# A helical minibinder for glutathione-dependent peroxiredoxin

This site on glutathione-dependent peroxiredoxin mixes nonpolar side chains with charged ones and exposed backbone, much of it in loops. A binder has to cover that uneven surface while compensating for the water it strips from polar groups. Here an 82-residue minibinder approaches it with two helices. All structures and effects below are predictions from a structural model, plausible but untested by experiment.

Target sequence: MPEPPQEDTQPMTIQTGDSIPALTLTEATAEGPRELSTEALFGSGTVVLFGVPGAFTPTCSARHMPGFLQGLDALKAKGVDKVACMAVNDAFVMQAWAKDQGAEGKVTMIADGSAAFTKALGLEFDLTARGLGLRCQRFVLVAKDGKVAHVAVEAPGAFEVSSAEAVLAAL

Starting binder: SNQAIREDFEEFMFNMEQLMQEVMRYMRKYMRMRRALMAAGTEESRRQIRELDRRMRNRMPQFMQMGRTFMERYMRAMARHQ

Co-folded model of the target and the binder:
Amino acid sequence: MPEPPQEDTQPMTIQTGDSIPALTLTEATAEGPRELSTEALFGSGTVVLFGVPGAFTPTCSARHMPGFLQGLDALKAKGVDKVACMAVNDAFVMQAWAKDQGAEGKVTMIADGSAAFTKALGLEFDLTARGLGLRCQRFVLVAKDGKVAHVAVEAPGAFEVSSAEAVLAAL
Amino acid sequence: SNQAIREDFEEFMFNMEQLMQEVMRYMRKYMRMRRALMAAGTEESRRQIRELDRRMRNRMPQFMQMGRTFMERYMRAMARHQ
């Protein structure tokens, strides 16, 4: 069997046509963190995943998450089976944020606190200079049966291509 | 105001610096992966080099567009101060 890749051979940034990397994720729930494999989440159906630099941060809380919550019915009408959100935060922060935003039971919350999924997607965002450490870039991705059908990554500080509205226009 | 102009310039410079850091991170990873595949010297590693190079060619225009977006936003912000 081939050995796992070394740190310096990690994947380049995810693109349309790629398979979702196989990992065990941490889902944030009201009952505590639980395991959720990428196969279970993305392996069948159409799943929209959006990523944010951090729970409770201004754009994430004021625009990105609310836009997806408001757009859920329109996304479902276009064939989206699930909407998930990820950030480099632990599950306790992500659950508190889900409650704060009214996202419980509506958006699957992925707590990528060790940045493992972020690194597997090639979406690292180093905000150490802002006191945030390693985070993920703002992005949106549509997976169909485990393969990326659409992905859009924001420039630093921008919110133009990863909104629910942008996804609806692309579907 | 002079304060608003200074804040917009500083935000533009910060975002551009972050973009440059992301470009450098991407290039370092690309070069390290490419070097390892070249050292392997197999037919499979040569196929992987071609795919890696294709991904780089797809990514570079995206970085360029991000830079243009920052300039456009900055120019609009400056116009509003006039």
């Amino acid at each position: 069997m081939p050995e796992p890749p070394q740190e310096d051979t990690q994947p380049m940034t995810i693109q349309t046509g790629d398979s979702i990397p196989a990992l065990t994720l941490t889902e944030a729930t009201a009952e505590g963190p639980r395991e959720l494999s990428t196969e279970a989440l993305f392996g069948s159906g159409t799943v929209v995943l959006f990523g944010v630099p951090g729970a409770f941060t201004p754009t994430c809380s004021a625009r990105h998450m609310p836009g997806f919550l408001q757009g859920l019915d329109a996304l479902k009408a276009k064939g989206v089976d699930k909407v998930a959100c990820m950030a480099v935060n632990d599950a306790f922060v992500m659950q508190a944020w889900a409650k704060d935003q009214g996202a419980e039971g509506k958006v699957t919350m992925i707590a990528d606190g060790s940045a493992a999924f972020t690194k597997a997607l090639g979406l690292e965002f180093d905000l150490t200079a802002r006191g945030l450490g390693l985070r993920c870039q703002r992005f949106v991705l549509v997976a169909k049966d485990g393969k990326v059908a659409h992905v859009a990554v924001e420039a630093p500080g921008a919110f133009e291509v990863s909104s629910a509205e942008a996804v609806l226009a692309a579907l | 105001s002079n304060q608003a102009i200074r804040e917009d310039f500083e935000e533009f410079m910060f975002n551009m610096e972050q973009l440059m850091q992301e470009v450098m991170r991407y290039m370092r990873k690309y070069m390290r992966m490419r070097r390892a595949l070249m050292a392997a010297g197999t037919e499979e590693s040569r196929r992987q080099i071609r795919e890696l190079d294709r991904r780089m060619r797809n990514r570079m225009p995206q970085f360029m567009q991000m830079g243009r977006t920052f300039m456009e936003r900055y120019m609009r912000a400056m116009a509003r101060h006039q």

Each round makes one or more substitutions in the template, the best design so far, and is compared with it. Residues belong to the binder unless marked as the target's.

## The middle of helix 1

Round 1 makes E22I, replacing a glutamate that hydrogen-bonds to target Q137. Predicted affinity increases greatly, and the variant becomes the template. I22 lies against target F125, Q137 and P156, while on helix 2, R59 reaches target T13 and M66 reaches target V153. K29 loses touch with target Q10. A branched hydrocarbon probably suits the phenylalanine and proline rings better than a carboxylate, which is costly to bury.

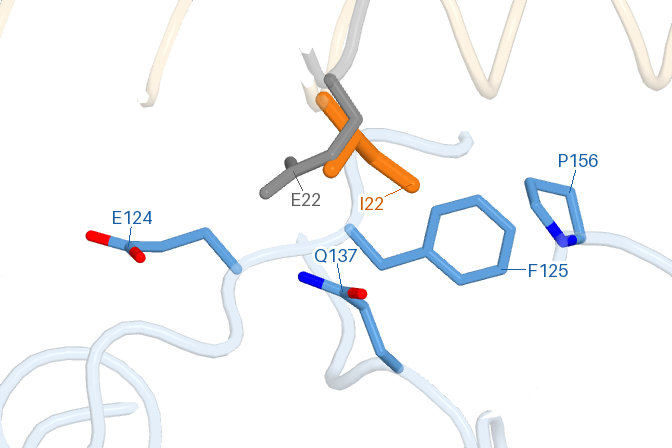
E22I, with the old side chain in gray, the new one in orange and target E124, F125, Q137 and P156 in blue. In every panel, a dashed line is a polar contact in that particular model; the text counts only contacts that most of the models share.

Round 2 combines F14M with I22E. F14 rests on target L127 and R130, and I22 on target F125, Q137 and P156. The pair is predicted to diminish binding sharply and is dropped. The model cannot place this binder reliably, so its contacts are unknown. Given round 1, the returning glutamate is a likely cause, though the share of F14M cannot be separated.

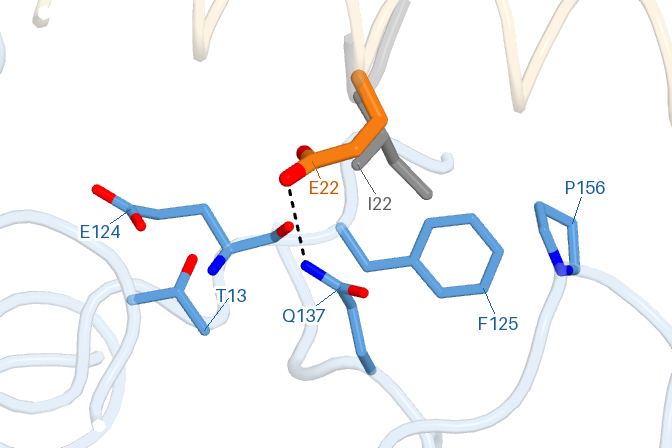
I22E among target T13, E124, F125, Q137 and P156.

## The rim and outer surface

Round 3 tests E44H on helix 2, where the glutamate has no lasting contact with the target. Predicted affinity stays about level, and the template stands. The histidine finds no steady partner either, presumably because this position faces solvent.

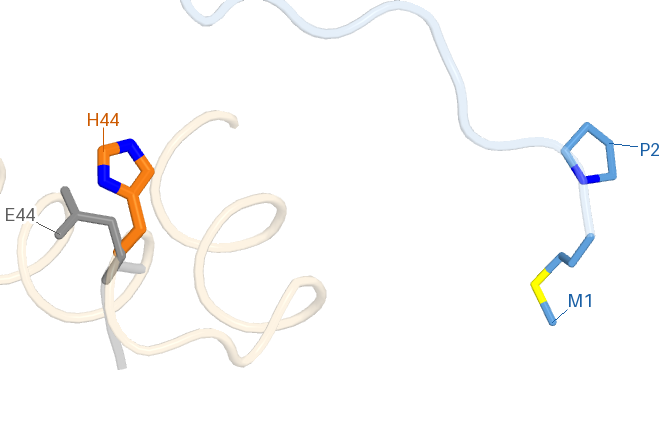
E44H, shown with target M1 and P2.

Round 4 introduces R32K on helix 1, whose arginine leans on target D8. The change is computed to be neutral and is not kept. Lysine also meets D8, although R59 leaves target T13. Either positive side chain seems acceptable beside this aspartate.

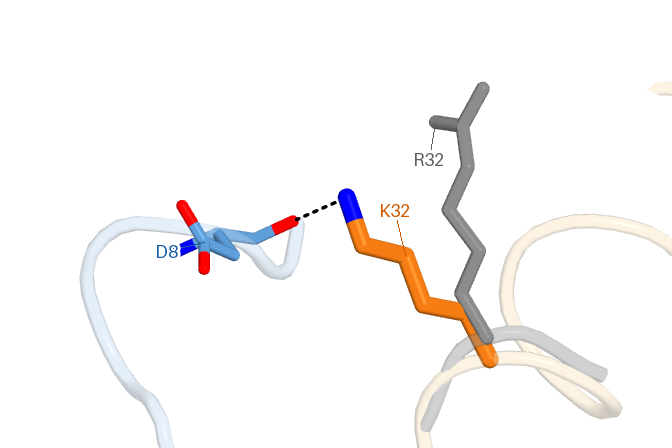
R32K beside target D8.

Round 5 tries N15M at a helix 1 asparagine that touches target P156. The modelled interaction is about as strong as before, so N15 stays. Methionine covers target P156 and G157, but F70 loses target A155, suggesting that one contact is traded for another.

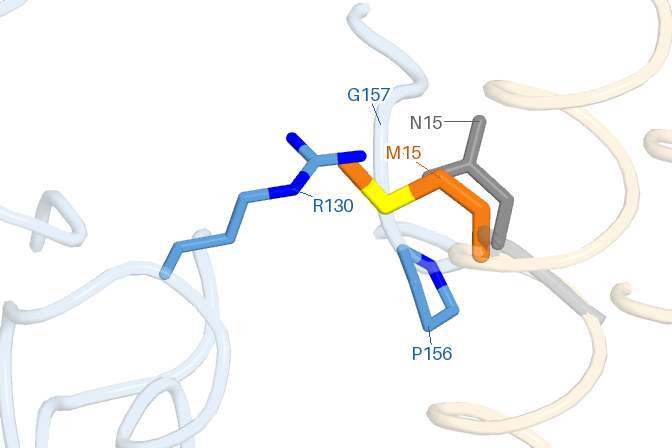
N15M with target R130, P156 and G157.

## Helix 2 and the loops facing it

Round 6 makes R76K, at an arginine with no stable partner on the target. The variant matches the template in silico and is set aside. Lysine is equally unengaged. R59 parts from target T13 and M66 from target V153, apparently at little cost.

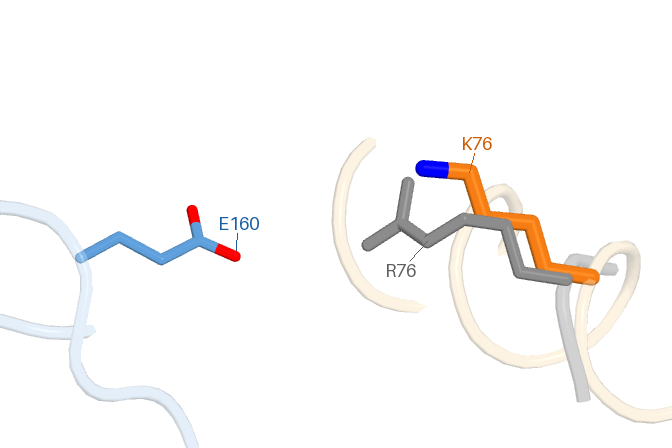
R76K, shown with target E160.

Round 7 reverses a charge with E72R, where the glutamate makes no persistent target contact. This is predicted to boost binding, and R72 enters the template. The arginine forms a salt bridge with target E160, and T69 settles against target A155. The likely benefit is that a complementary charge replaces a like charge near an acidic loop residue.

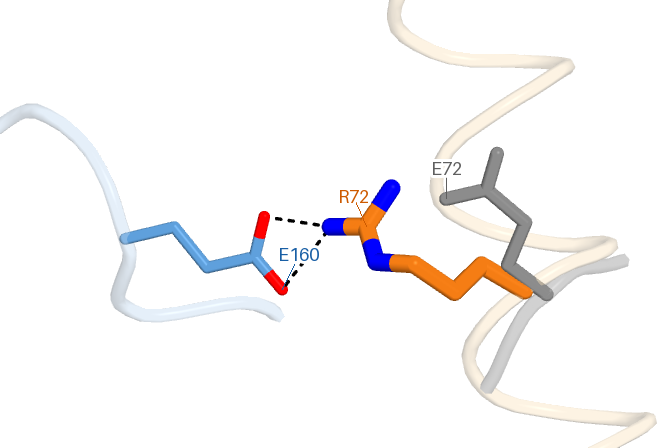
E72R and target E160.

Round 8 pairs R59Q with R73M. R59 touches target T13, while R73 hydrogen-bonds to the backbone of target G157, rests on target A158 and forms a salt bridge with target E160. The pair is computed to be favorable, and both are carried forward. Q59 only grazes target T13 and Q15, as M73 does target G157 and A158, so the contacts do not explain the gain. Less crowding of positive charge on helix 2 is one possibility, but neither substitution can be credited alone.

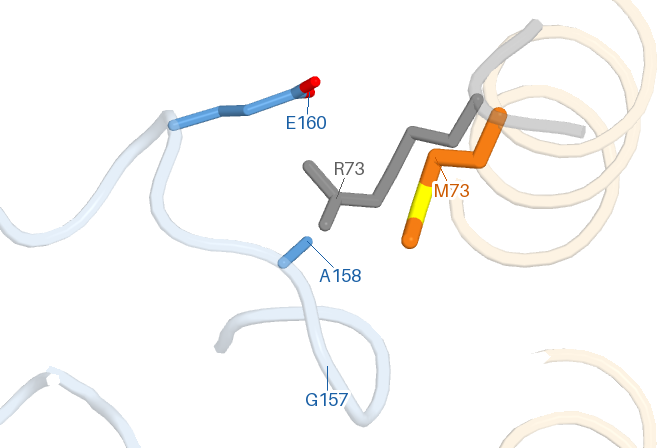
R73M alongside target G157, A158 and E160.

## Helix 1, from the target's N-terminal segment to its R130 loop

Round 9 makes R32Y and N58R. R32 contacts target D8, and N58, on helix 2, just brushes target Q15. Predicted affinity hardly moves, and neither is retained. Y32 spreads over target P4, D8 and T9, and R58 lies against target Q15 with a hydrogen bond. R28 and K29 also reach target D8, the former through a salt bridge. These peripheral contacts may be too exposed or mobile to add much.

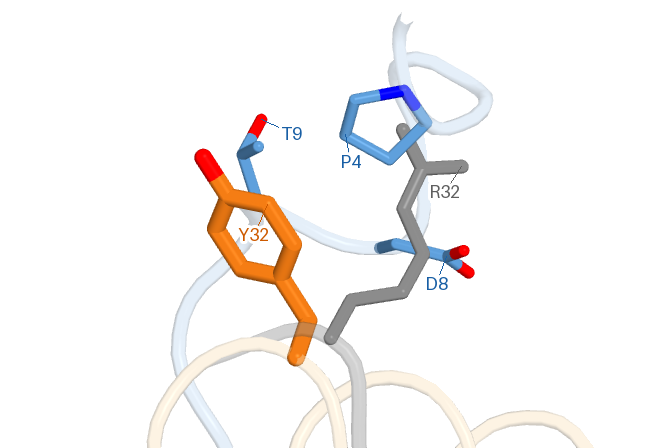
R32Y with target P4, D8 and T9.

Round 10 tests M33R, replacing a methionine that sits against target M12. The result is computed to be neutral, leaving the template unchanged. R33 has only a glancing contact with target D8, while R32 gains a salt bridge to target E7 and Q59 meets target T13. These gains may offset the lost nonpolar contact.

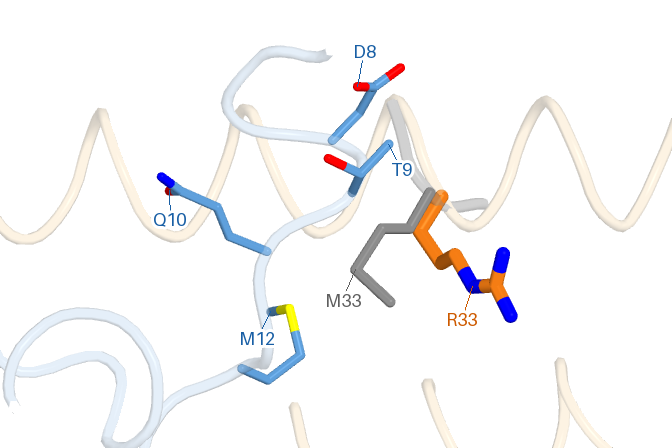
M33R near target D8, T9, Q10 and M12.

Round 11 introduces K29R, where lysine touches target M12 and forms a salt bridge with target E124. The modelled interaction holds steady, and K29 remains. Arginine keeps the bridge without the M12 contact, which suggests that charge matters more here than exact shape.

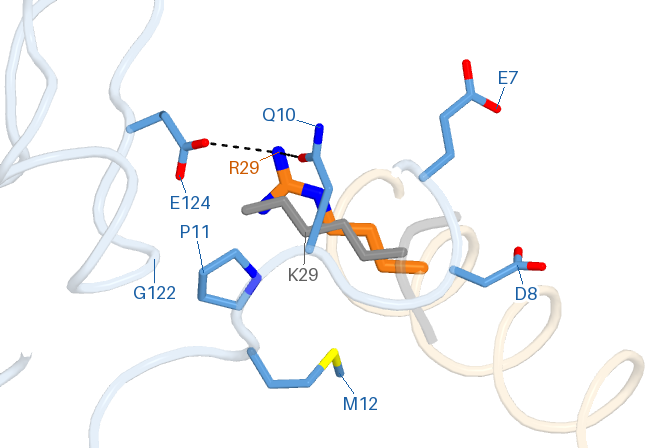
K29R with target residues including P11, M12, G122 and E124.

Round 12 makes Q18F, at a glutamine lying on target F125 and P156. The variant performs much like the template in silico and is not adopted. The ring keeps both contacts and adds target L127, A129 and R130, but F14 loses L127. The two binder phenylalanines, a helical turn apart, may compete for the same surface.

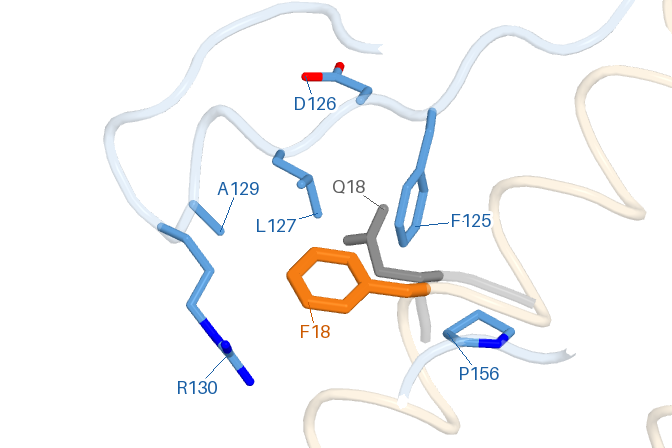
Q18F among target F125, D126, L127, A129, R130 and P156.

Round 13 combines R32V with R76I on helix 2. R32 rests on target D8, and R76 scarcely reaches target E160. Predicted affinity is essentially unchanged, so both arginines stay. Valine still touches D8, and isoleucine has no regular partner. Neither positive charge appears essential.

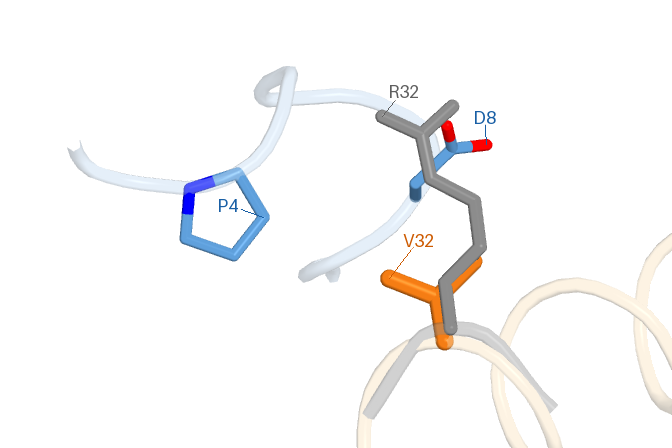
R32V with target P4 and D8.

Round 14 repeats R32K on the present template, where R32 still meets target D8. It is again computed to be neutral and is left out. This time lysine makes no sustained contact, and M33 slips off target M12, further suggesting that this end of helix 1 contributes little.

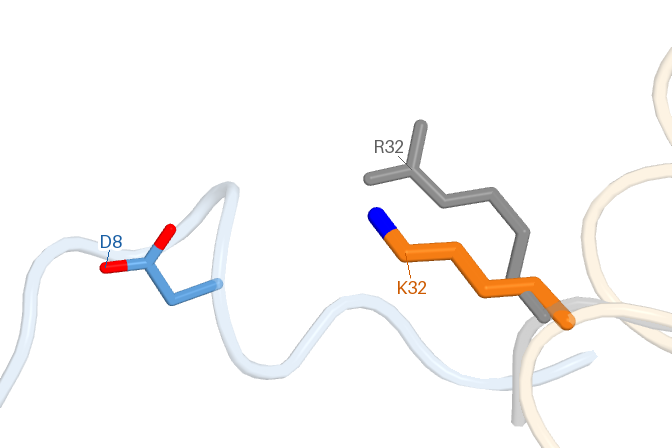
R32K, shown with target D8.

## Around target P156 and R130

Round 15 tries N15L, at the asparagine that borders target P156. The modelled interaction gets neither clearly stronger nor weaker, and the template is kept. Leucine touches target P156 and G157, and M73 also meets G157, but F70 loses target A155 and P156. As with methionine, a larger nonpolar residue at position 15 seems to gain its contacts at the expense of F70.

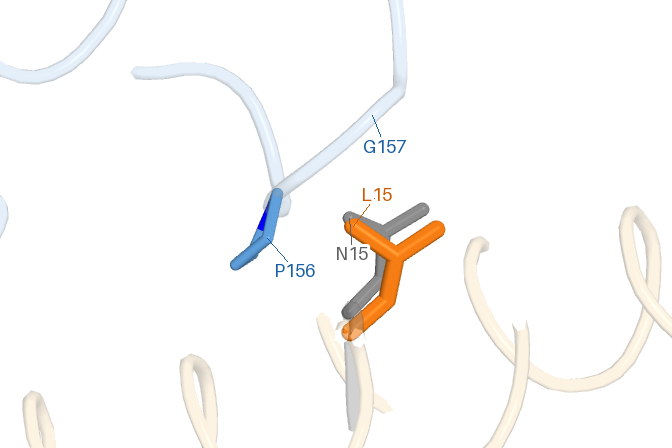
N15L beside target P156 and G157.

Round 16 makes F70I on helix 2, where the ring lies over target A155 and P156. The variant outperforms the template in silico and replaces it. Isoleucine touches the same two residues, while Q59 closes on target T13 and M73 on target G157. The smaller side chain may let the helix sit more snugly against the target.

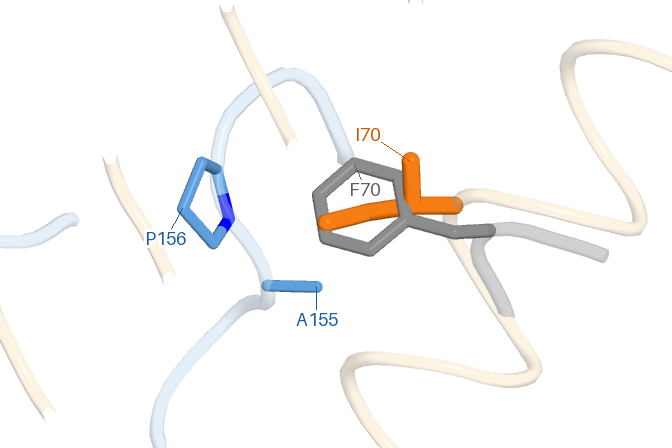
F70I against target A155 and P156.

Round 17 tests F14W on helix 1, replacing the ring that contacts target L127 and R130. Predicted affinity is about the same, and F14 is retained. Tryptophan keeps R130 but exchanges L127 for target A129, and N58 gains a hydrogen bond to target Q15. The larger ring seems to shift the contact without improving it.

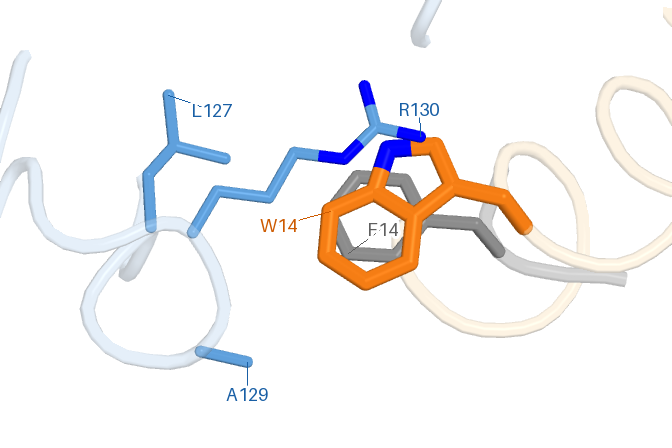
F14W with target L127, A129 and R130.

## The whole interface

The best design overall comes from round 16. It carries E22I, R59Q, F70I, E72R and R73M, and it far outperforms the starting binder in silico, with a confidently modelled interface.

Its sequence: SNQAIREDFEEFMFNMEQLMQIVMRYMRKYMRMRRALMAAGTEESRRQIRELDRRMRNQMPQFMQMGRTIMRMYMRAMARHQ

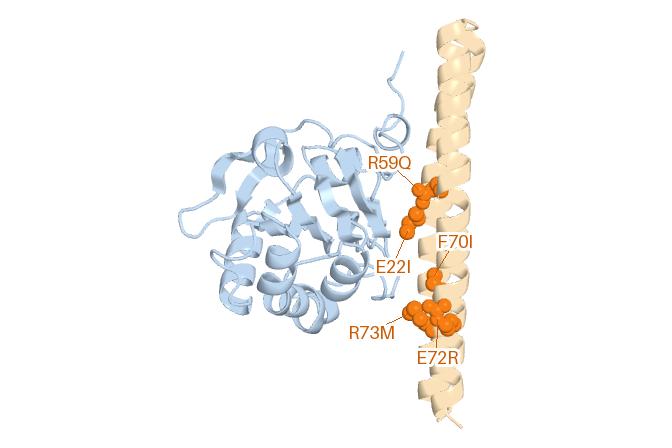
The final complex, with the target in pale blue, the binder in pale orange and side chains that differ from the start as orange spheres.

## What this target wants from a binder

The predictions favor a nonpolar center fitted to target F125, A155 and P156. The strongest preference is for isoleucine over glutamate at binder position 22, and compact isoleucine is also preferred to phenylalanine at 70. L19, M66 and T69 surround these contacts, though they are not varied. Beside this center, the model favors a positive side chain at 72, facing target E160. With R72 present, it prefers neutral Q59 and M73, as a pair, to two more arginines.

Salt bridges line the modelled edges, joining E11 to target R130, K29 to target E124 and R55 to target D18. Of these positions only 29 is varied, and it accepts either lysine or arginine. Position 14 accommodates phenylalanine or tryptophan, and position 32 tolerates quite different side chains.

The predictions argue chiefly against glutamate at 22, in the nonpolar patch, and at 72, near the acidic loop residue. They also give no reason to add bulk at 14, 15 or 18, where new contacts displace existing ones, or to build more contacts around target D8.